Q: What surface of the target does the binder cover? The target is a carrier domain-containing protein from Pseudomonadota, and the binder is an 84-residue minibinder.

Target: MSSTQPPITALGDAPEQSALENELAVLLVESLNLEIAPSEIAPTAPLYGEGLGLDSIDILEVALEVSRKYGFQLRSDDERNQQIFQSLRSLAAHVAQNRGDS

Starting design: PSPEEYRRALAEARDMIRNAFALFGVLYNMYYPGAPEGERERFFRLAEETKEAAIAEAERQPEITLDIVYDIFGRALRADRART

Co-folded model of the target and the binder:
Amino acid sequence: MSSTQPPITALGDAPEQSALENELAVLLVESLNLEIAPSEIAPTAPLYGEGLGLDSIDILEVALEVSRKYGFQLRSDDERNQQIFQSLRSLAAHVAQNRGDS
Amino acid sequence: PSPEEYRRALAEARDMIRNAFALFGVLYNMYYPGAPEGERERFFRLAEETKEAAIAEAERQPEITLDIVYDIFGRALRADRART
Repeated sequence: MSSTQPPITALGDAPEQSALENELAVLLVESLNLEIAPSEIAPTAPLYGEGLGLDSIDILEVALEVSRKYGFQLRSDDERNQQIFQSLRSLAAHVAQNRGDS
Repeated sequence: PSPEEYRRALAEARDMIRNAFALFGVLYNMYYPGAPEGERERFFRLAEETKEAAIAEAERQPEITLDIVYDIFGRALRADRART
């Protein structure tokens, strides 16, 4: 019986993506005072609802902290916002494309 | 600071605050689409009042931070939700 429950995606395992996902997991745990280790957050699990159990206020706080830490502003009218906040992986991909370190 | 530098810093603070509150509304609709109409109206009224207060604070203290914005609005929202 396989224990790899979620489907394995080759792009989801990229090392640079995993590093940013870990940074964001730490940010979530610290900003929201979660009682889990950052490594316990599955990168593809939904942040809202039954996944991580975050509510709308938690999502707002995450959006603010990400904007501050990575030096860019999340856009309120971006049609991709639902996709961006879906999971750590989605959020990390957005941060990687928009942070000002290049 | 020169008047131009002050206006630029204030404009940046205002843009930050306006974007934050616009995003709050988008996320509210996304994650609470079934809100009762009175509760939805109260949320957006509270958000607008809080945004106006945050902008006024930025005019007095150009160094206003997102933490101040979050604290004001988050406390109001949590108090309102406790009154089901």

A: The binder's first and third helices cover a helical stretch of the target, from Ser56 to Arg68, along with neighbouring loops and the region around Phe85. Every structure and binding outcome here comes from computation, not experiment. Each round edits the best design so far, called the baseline.

Q: Does L23Y favour or disfavour binding?

A: It disfavours predicted binding. Leu23, on binder helix 1, rests against target Leu74 and Ser76. With tyrosine the binder cannot be placed reliably, perhaps because the ring is too bulky here.

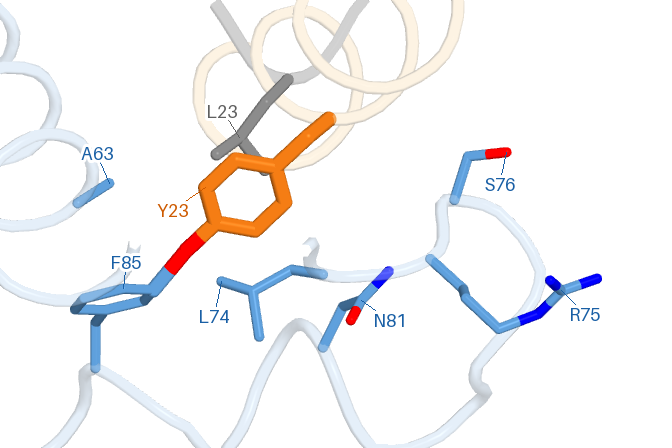
L23Y near target Leu74, Ser76 and Phe85, with the old side chain gray, the new one orange and target residues blue. Throughout, dashed lines are the polar contacts of just the one model drawn; the discussion ignores those that don't recur across predictions.

Q: True or false: Y31V/L66A changes binding very little.

A: False; modelled binding deteriorates. Binder Tyr31 touches target Tyr48, Ser56 and Ile59, while binder Leu66 has no lasting target contact. Losing the ring is a plausible cause, but the variant's placement is uncertain and neither edit is tested alone.

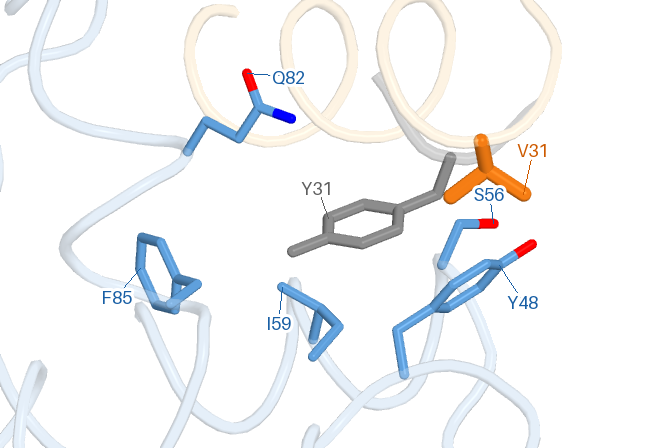
Y31V laid onto the baseline pose, beside target Tyr48, Ser56 and Ile59.

Q: Does N19D/D80L improve binding, or is it a liability?

A: It greatly improves predicted binding, and both edits enter the baseline. Binder Asn19 hydrogen-bonds to target Leu74 and Ser76; aspartate keeps the Ser76 bonds and adds a salt bridge to target Arg75. On helix 3, leucine replaces an aspartate with no steady partner and meets target Ile57. Charge pairing and hydrophobic burial may both help, but their shares cannot be separated.

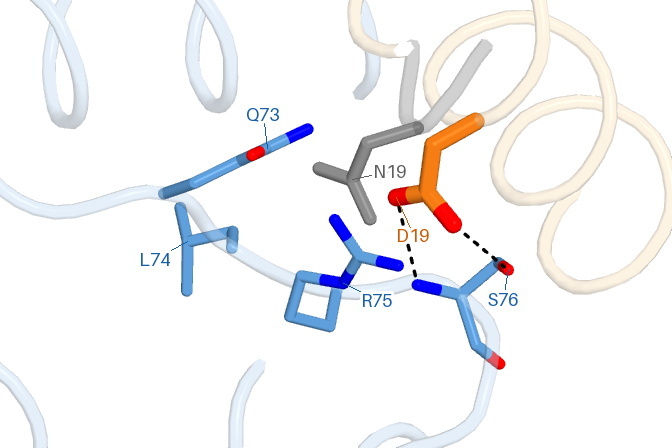
N19D beside target Leu74, Arg75 and Ser76.

Q: Is the A22M/R81P version a better binder than this baseline?

A: No, it is predicted to be far poorer, with no dependable bound arrangement. Binder Ala22 only grazes target Ser76, whereas binder Arg81 forms salt bridges with target Asp55 and Asp58. Proline removes that charge and may distort helix 3, and methionine may crowd the interface.

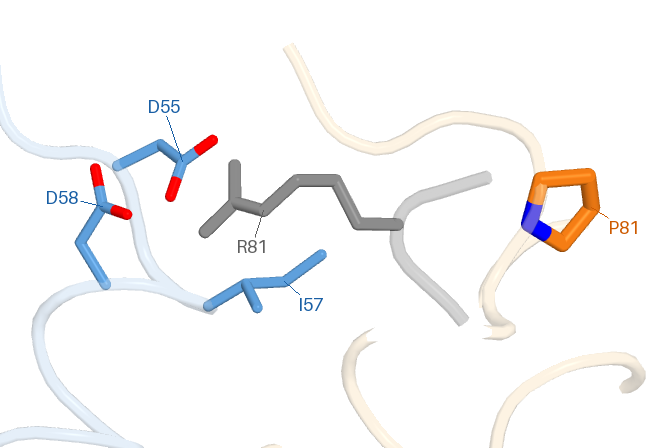
R81P laid onto the baseline pose, near target Asp55, Ile57 and Asp58.

Q: In your opinion, does V26H push affinity up or down?

A: Sharply down, in the predictions. Binder Val26 lightly brushes target Ser76 and Asn81. Histidine hydrogen-bonds to the Ser76 backbone, but the binder shifts and its Asp19 loses its own bond to that backbone. The new contact seems to come at the expense of existing ones.

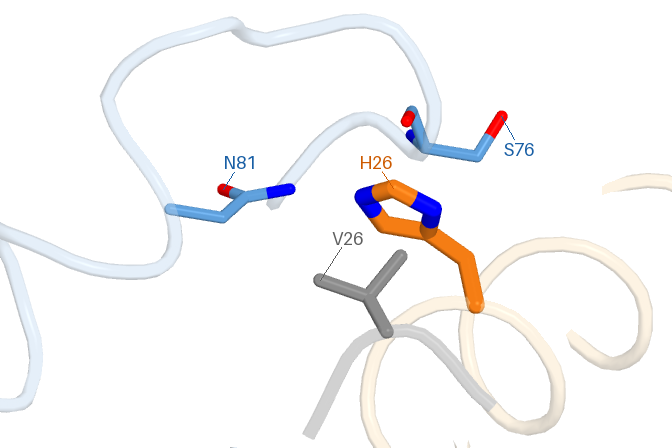
V26H beside target Ser76 and Asn81.

Q: Does M30F make the binder bind better?

A: No, computed binding is much worse. Binder Met30 lies against target Gln82, and phenylalanine touches both Gln82 and Asn81. These contacts don't explain the drop.

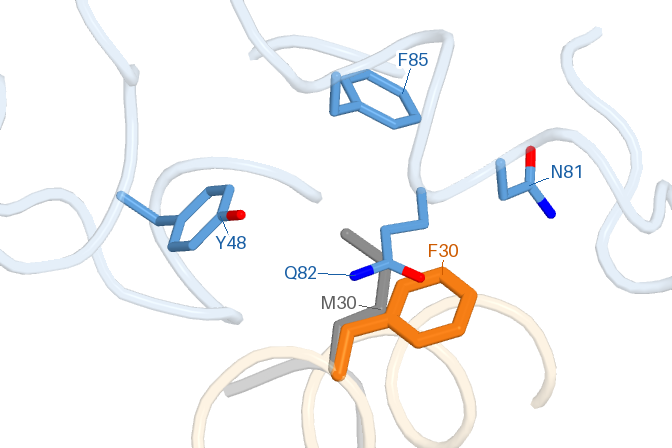
M30F near target Asn81, Gln82 and Phe85.

Q: Comment on whether R81M favours or disfavours binding.

A: It strongly disfavours predicted binding, and no reliable pose emerges. Methionine suits a helix but cannot replace binder Arg81's salt bridges to target Asp55 and Asp58. Both replacements at this position remove the positive charge, which suggests that the acidic patch needs it.

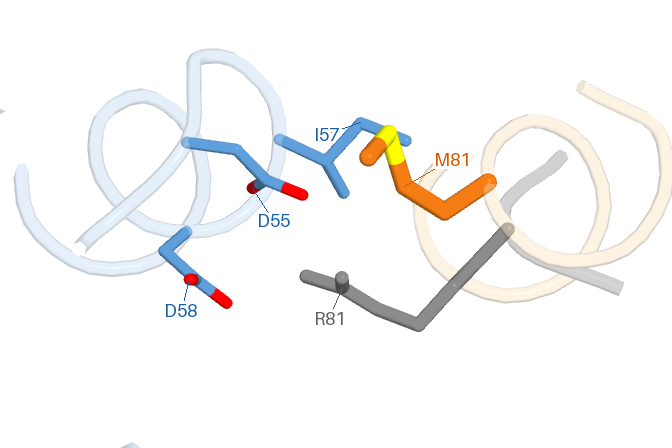
R81M laid onto the baseline pose, beside target Asp55, Ile57 and Asp58.

Q: True or false: Y70Q makes little difference relative to the baseline.

A: False; expected binding weakens. Tyr70, on binder helix 3, spans target Leu64, Ser67 and Arg68. Glutamine gains a hydrogen bond to Arg68 but lets go of Ser67, so the ring's broad coverage is probably worth more than that bond.

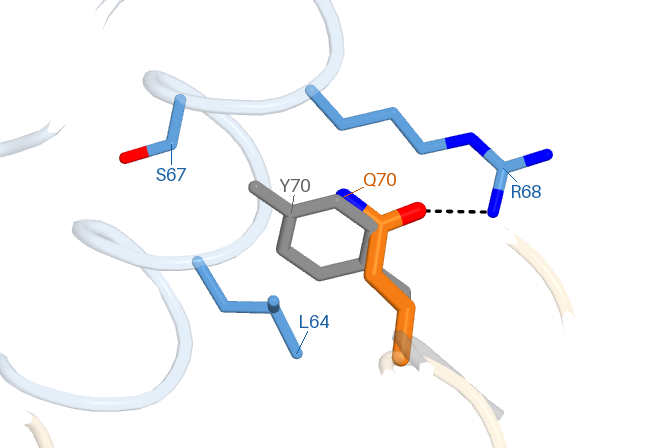
Y70Q beside target Leu64, Ser67 and Arg68.

Q: Is Y31F an improvement or a liability?

A: A large liability for modelled binding. Without its hydroxyl, the binder's ring still meets target Tyr48 and Ile59 but trades Ser56 for Phe85. Contacts also rearrange at binder Asp19, Leu23 and Phe24, so this small edit may alter how helix 1 sits.

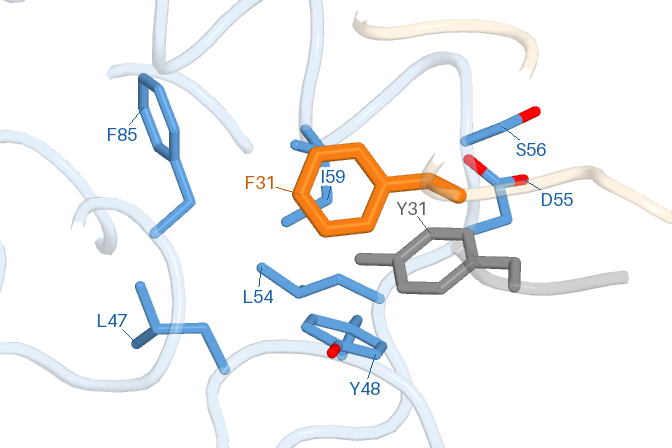
Y31F among target Tyr48, Ser56, Ile59 and Phe85.

Q: Does D67E give a better binder than the baseline?

A: No, a poorer one by prediction. Binder Asp67 forms a salt bridge with target Arg68, which glutamate hardly contacts. The charge is unchanged, so the extra carbon probably puts it out of position.

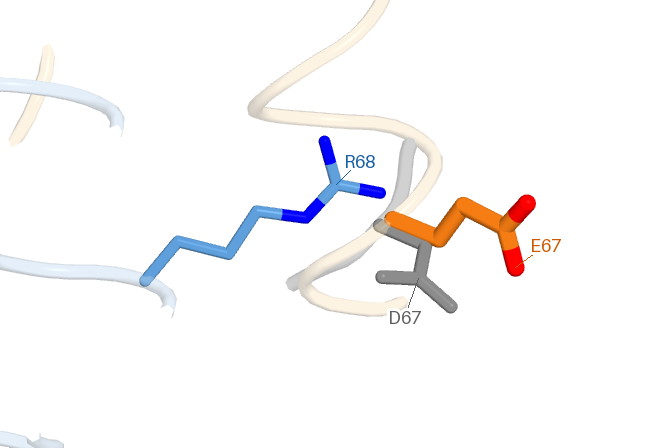
D67E beside target Arg68.

Q: Which way does Y31F/Y70D move affinity?

A: Far down, as computed. Binder Asp70 gains a salt bridge to target Arg68 but gives up Leu64 and Ser67. Binder Phe31 adds contacts with target Leu54 and Asp55, while binder Asp19 loses its bond to the backbone of target Ser76. Y31F already fares badly alone, so the effect of Y70D is unclear.

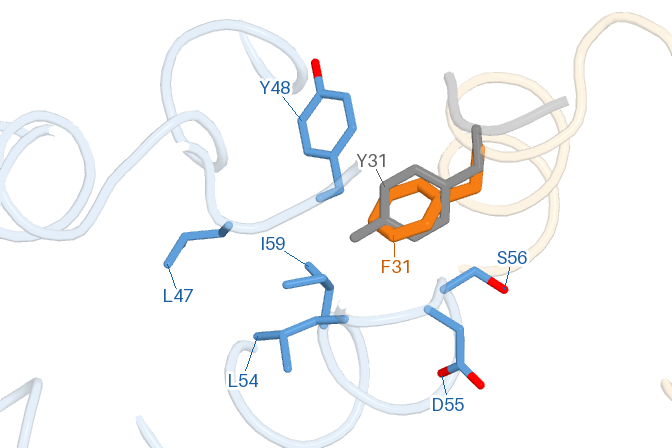
Y31F near target Tyr48, Leu54, Asp55, Ser56 and Ile59.

Q: Does D19Q/D67E strengthen binding?

A: No, predicted binding falls steeply. Binder Gln19 keeps a hydrogen bond to target Ser76 but has no salt bridge to Arg75, and binder Glu67 finds no steady partner. Losing both charge pairs is the likely cost.

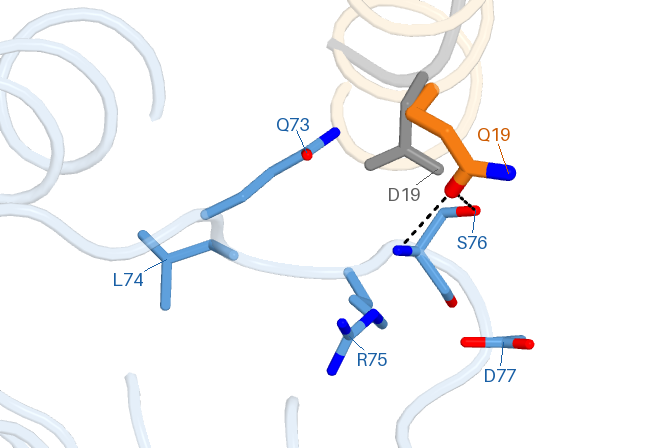
D19Q near target Arg75, Ser76 and Asp77.

Q: Is V26Q favourable or unfavourable for binding?

A: Very unfavourable, in the model. Glutamine hydrogen-bonds to target Asn81 and the Ser76 backbone, where valine makes only glancing contact. However, binder Leu23 leaves target Leu60, and binder Phe24 exchanges target Ser56 and Ile57 for Leu64. As with histidine, a larger polar residue here seems to unseat its neighbours.

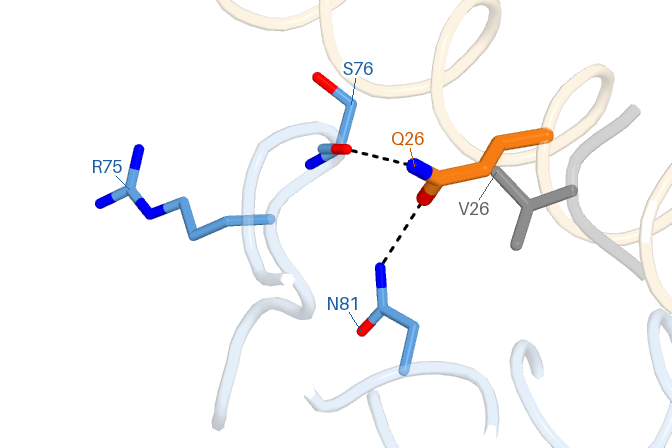
V26Q beside target Arg75, Ser76 and Asn81.

Q: True or false: D19M/F73V leaves binding much the same.

A: False; computed binding deteriorates greatly. Binder Met19 touches target Arg75 but lacks aspartate's salt bridge and its hydrogen bonds to target Ser76. Binder Val73, like the phenylalanine it replaces, contacts target Leu64. The lost polar bonds are the visible suspect, though the smaller side chain may contribute.

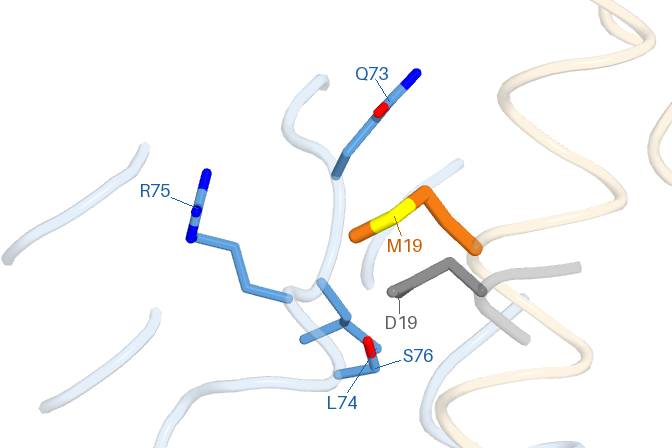
D19M beside target Leu74, Arg75 and Ser76.

Q: Does F24L help binding or hinder it?

A: It helps predicted binding greatly and joins the baseline. Leucine touches the same target residues as phenylalanine: Ser56, Ile57 and Leu60. The gains appear nearby, where binder Leu23 adds target Leu74 and binder Leu27 adds target Ser56. A smaller hydrophobic side chain may let helix 1 settle more snugly.

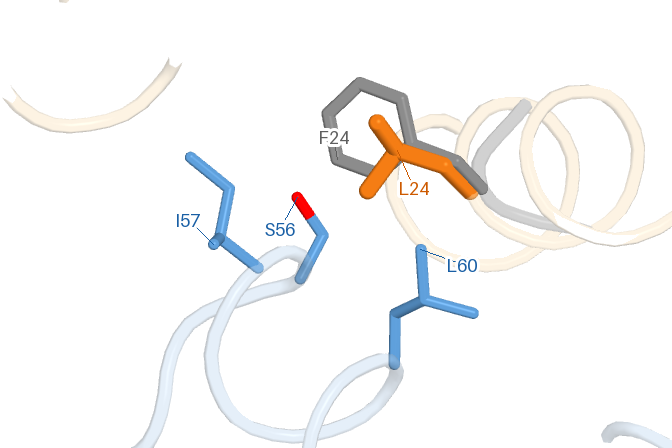
F24L beside target Ser56, Ile57 and Leu60.

Q: Is the L24Y/L27M version better than that baseline?

A: No, it is expected to bind far more poorly. Binder Tyr24 keeps leucine's partners, but binder Met27 loses target Ser56 and Leu60, and the salt bridge from binder Asp67 to target Arg68 disappears. Either restoring a ring or replacing a branched side chain could spoil the fit.

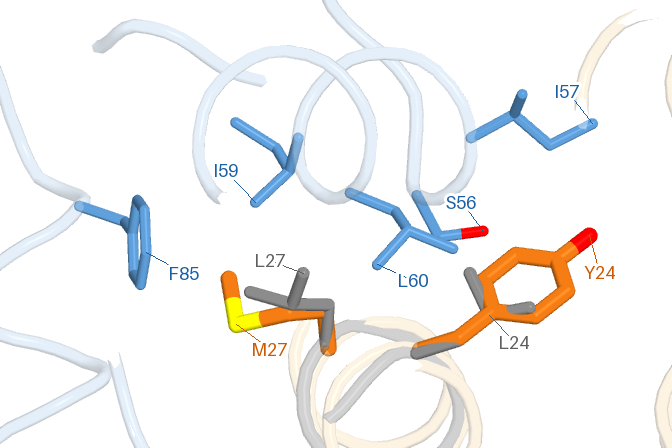
L24Y/L27M among target Ser56, Ile57, Ile59, Leu60 and Phe85.

Q: Which design ranks best overall?

A: The one carrying N19D/F24L/D80L, which has a confidently modelled interface and is predicted to bind far better than the start.

Its sequence: PSPEEYRRALAEARDMIRDAFALLGVLYNMYYPGAPEGERERFFRLAEETKEAAIAEAERQPEITLDIVYDIFGRALRALRART

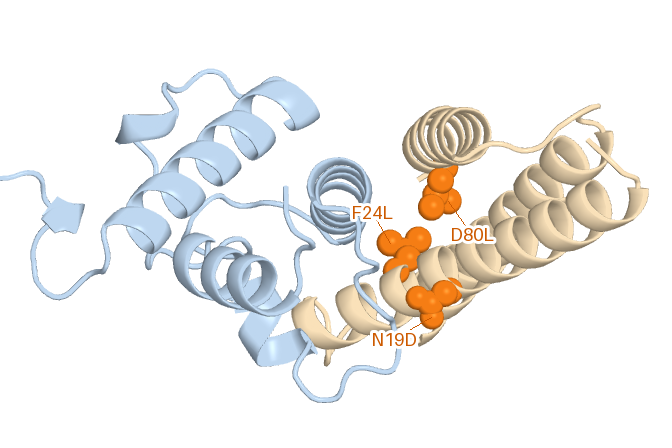
The whole final complex, with the target pale blue, the binder pale orange and the N19D/F24L/D80L side chains as orange spheres.

Q: What does this target want from a binder?

A: The predictions favour a hydrophobic centre flanked by well-placed charges. On binder helix 1, Leu23, Leu24 and Leu27 cover the patch around target Leu60, with methionine preferred to phenylalanine at binder position 30 and tyrosine preferred at 31. On helix 3, Tyr70 and Phe73 cover target Leu64, while binder Leu77 meets target Leu60 and binder Leu80 meets target Ile57.

Around these, binder Asp19 pairs with target Arg75, binder Asp67 with target Arg68, and binder Arg81 with target Asp55 and Asp58.

In the binder, the predictions argue against removing those charges, lengthening Asp67, replacing the tyrosines at 31 and 70, putting rings at 23 or 24, or placing larger polar residues at 26. They favour preserving the fit of the whole interface over adding a hydrogen bond that disturbs it.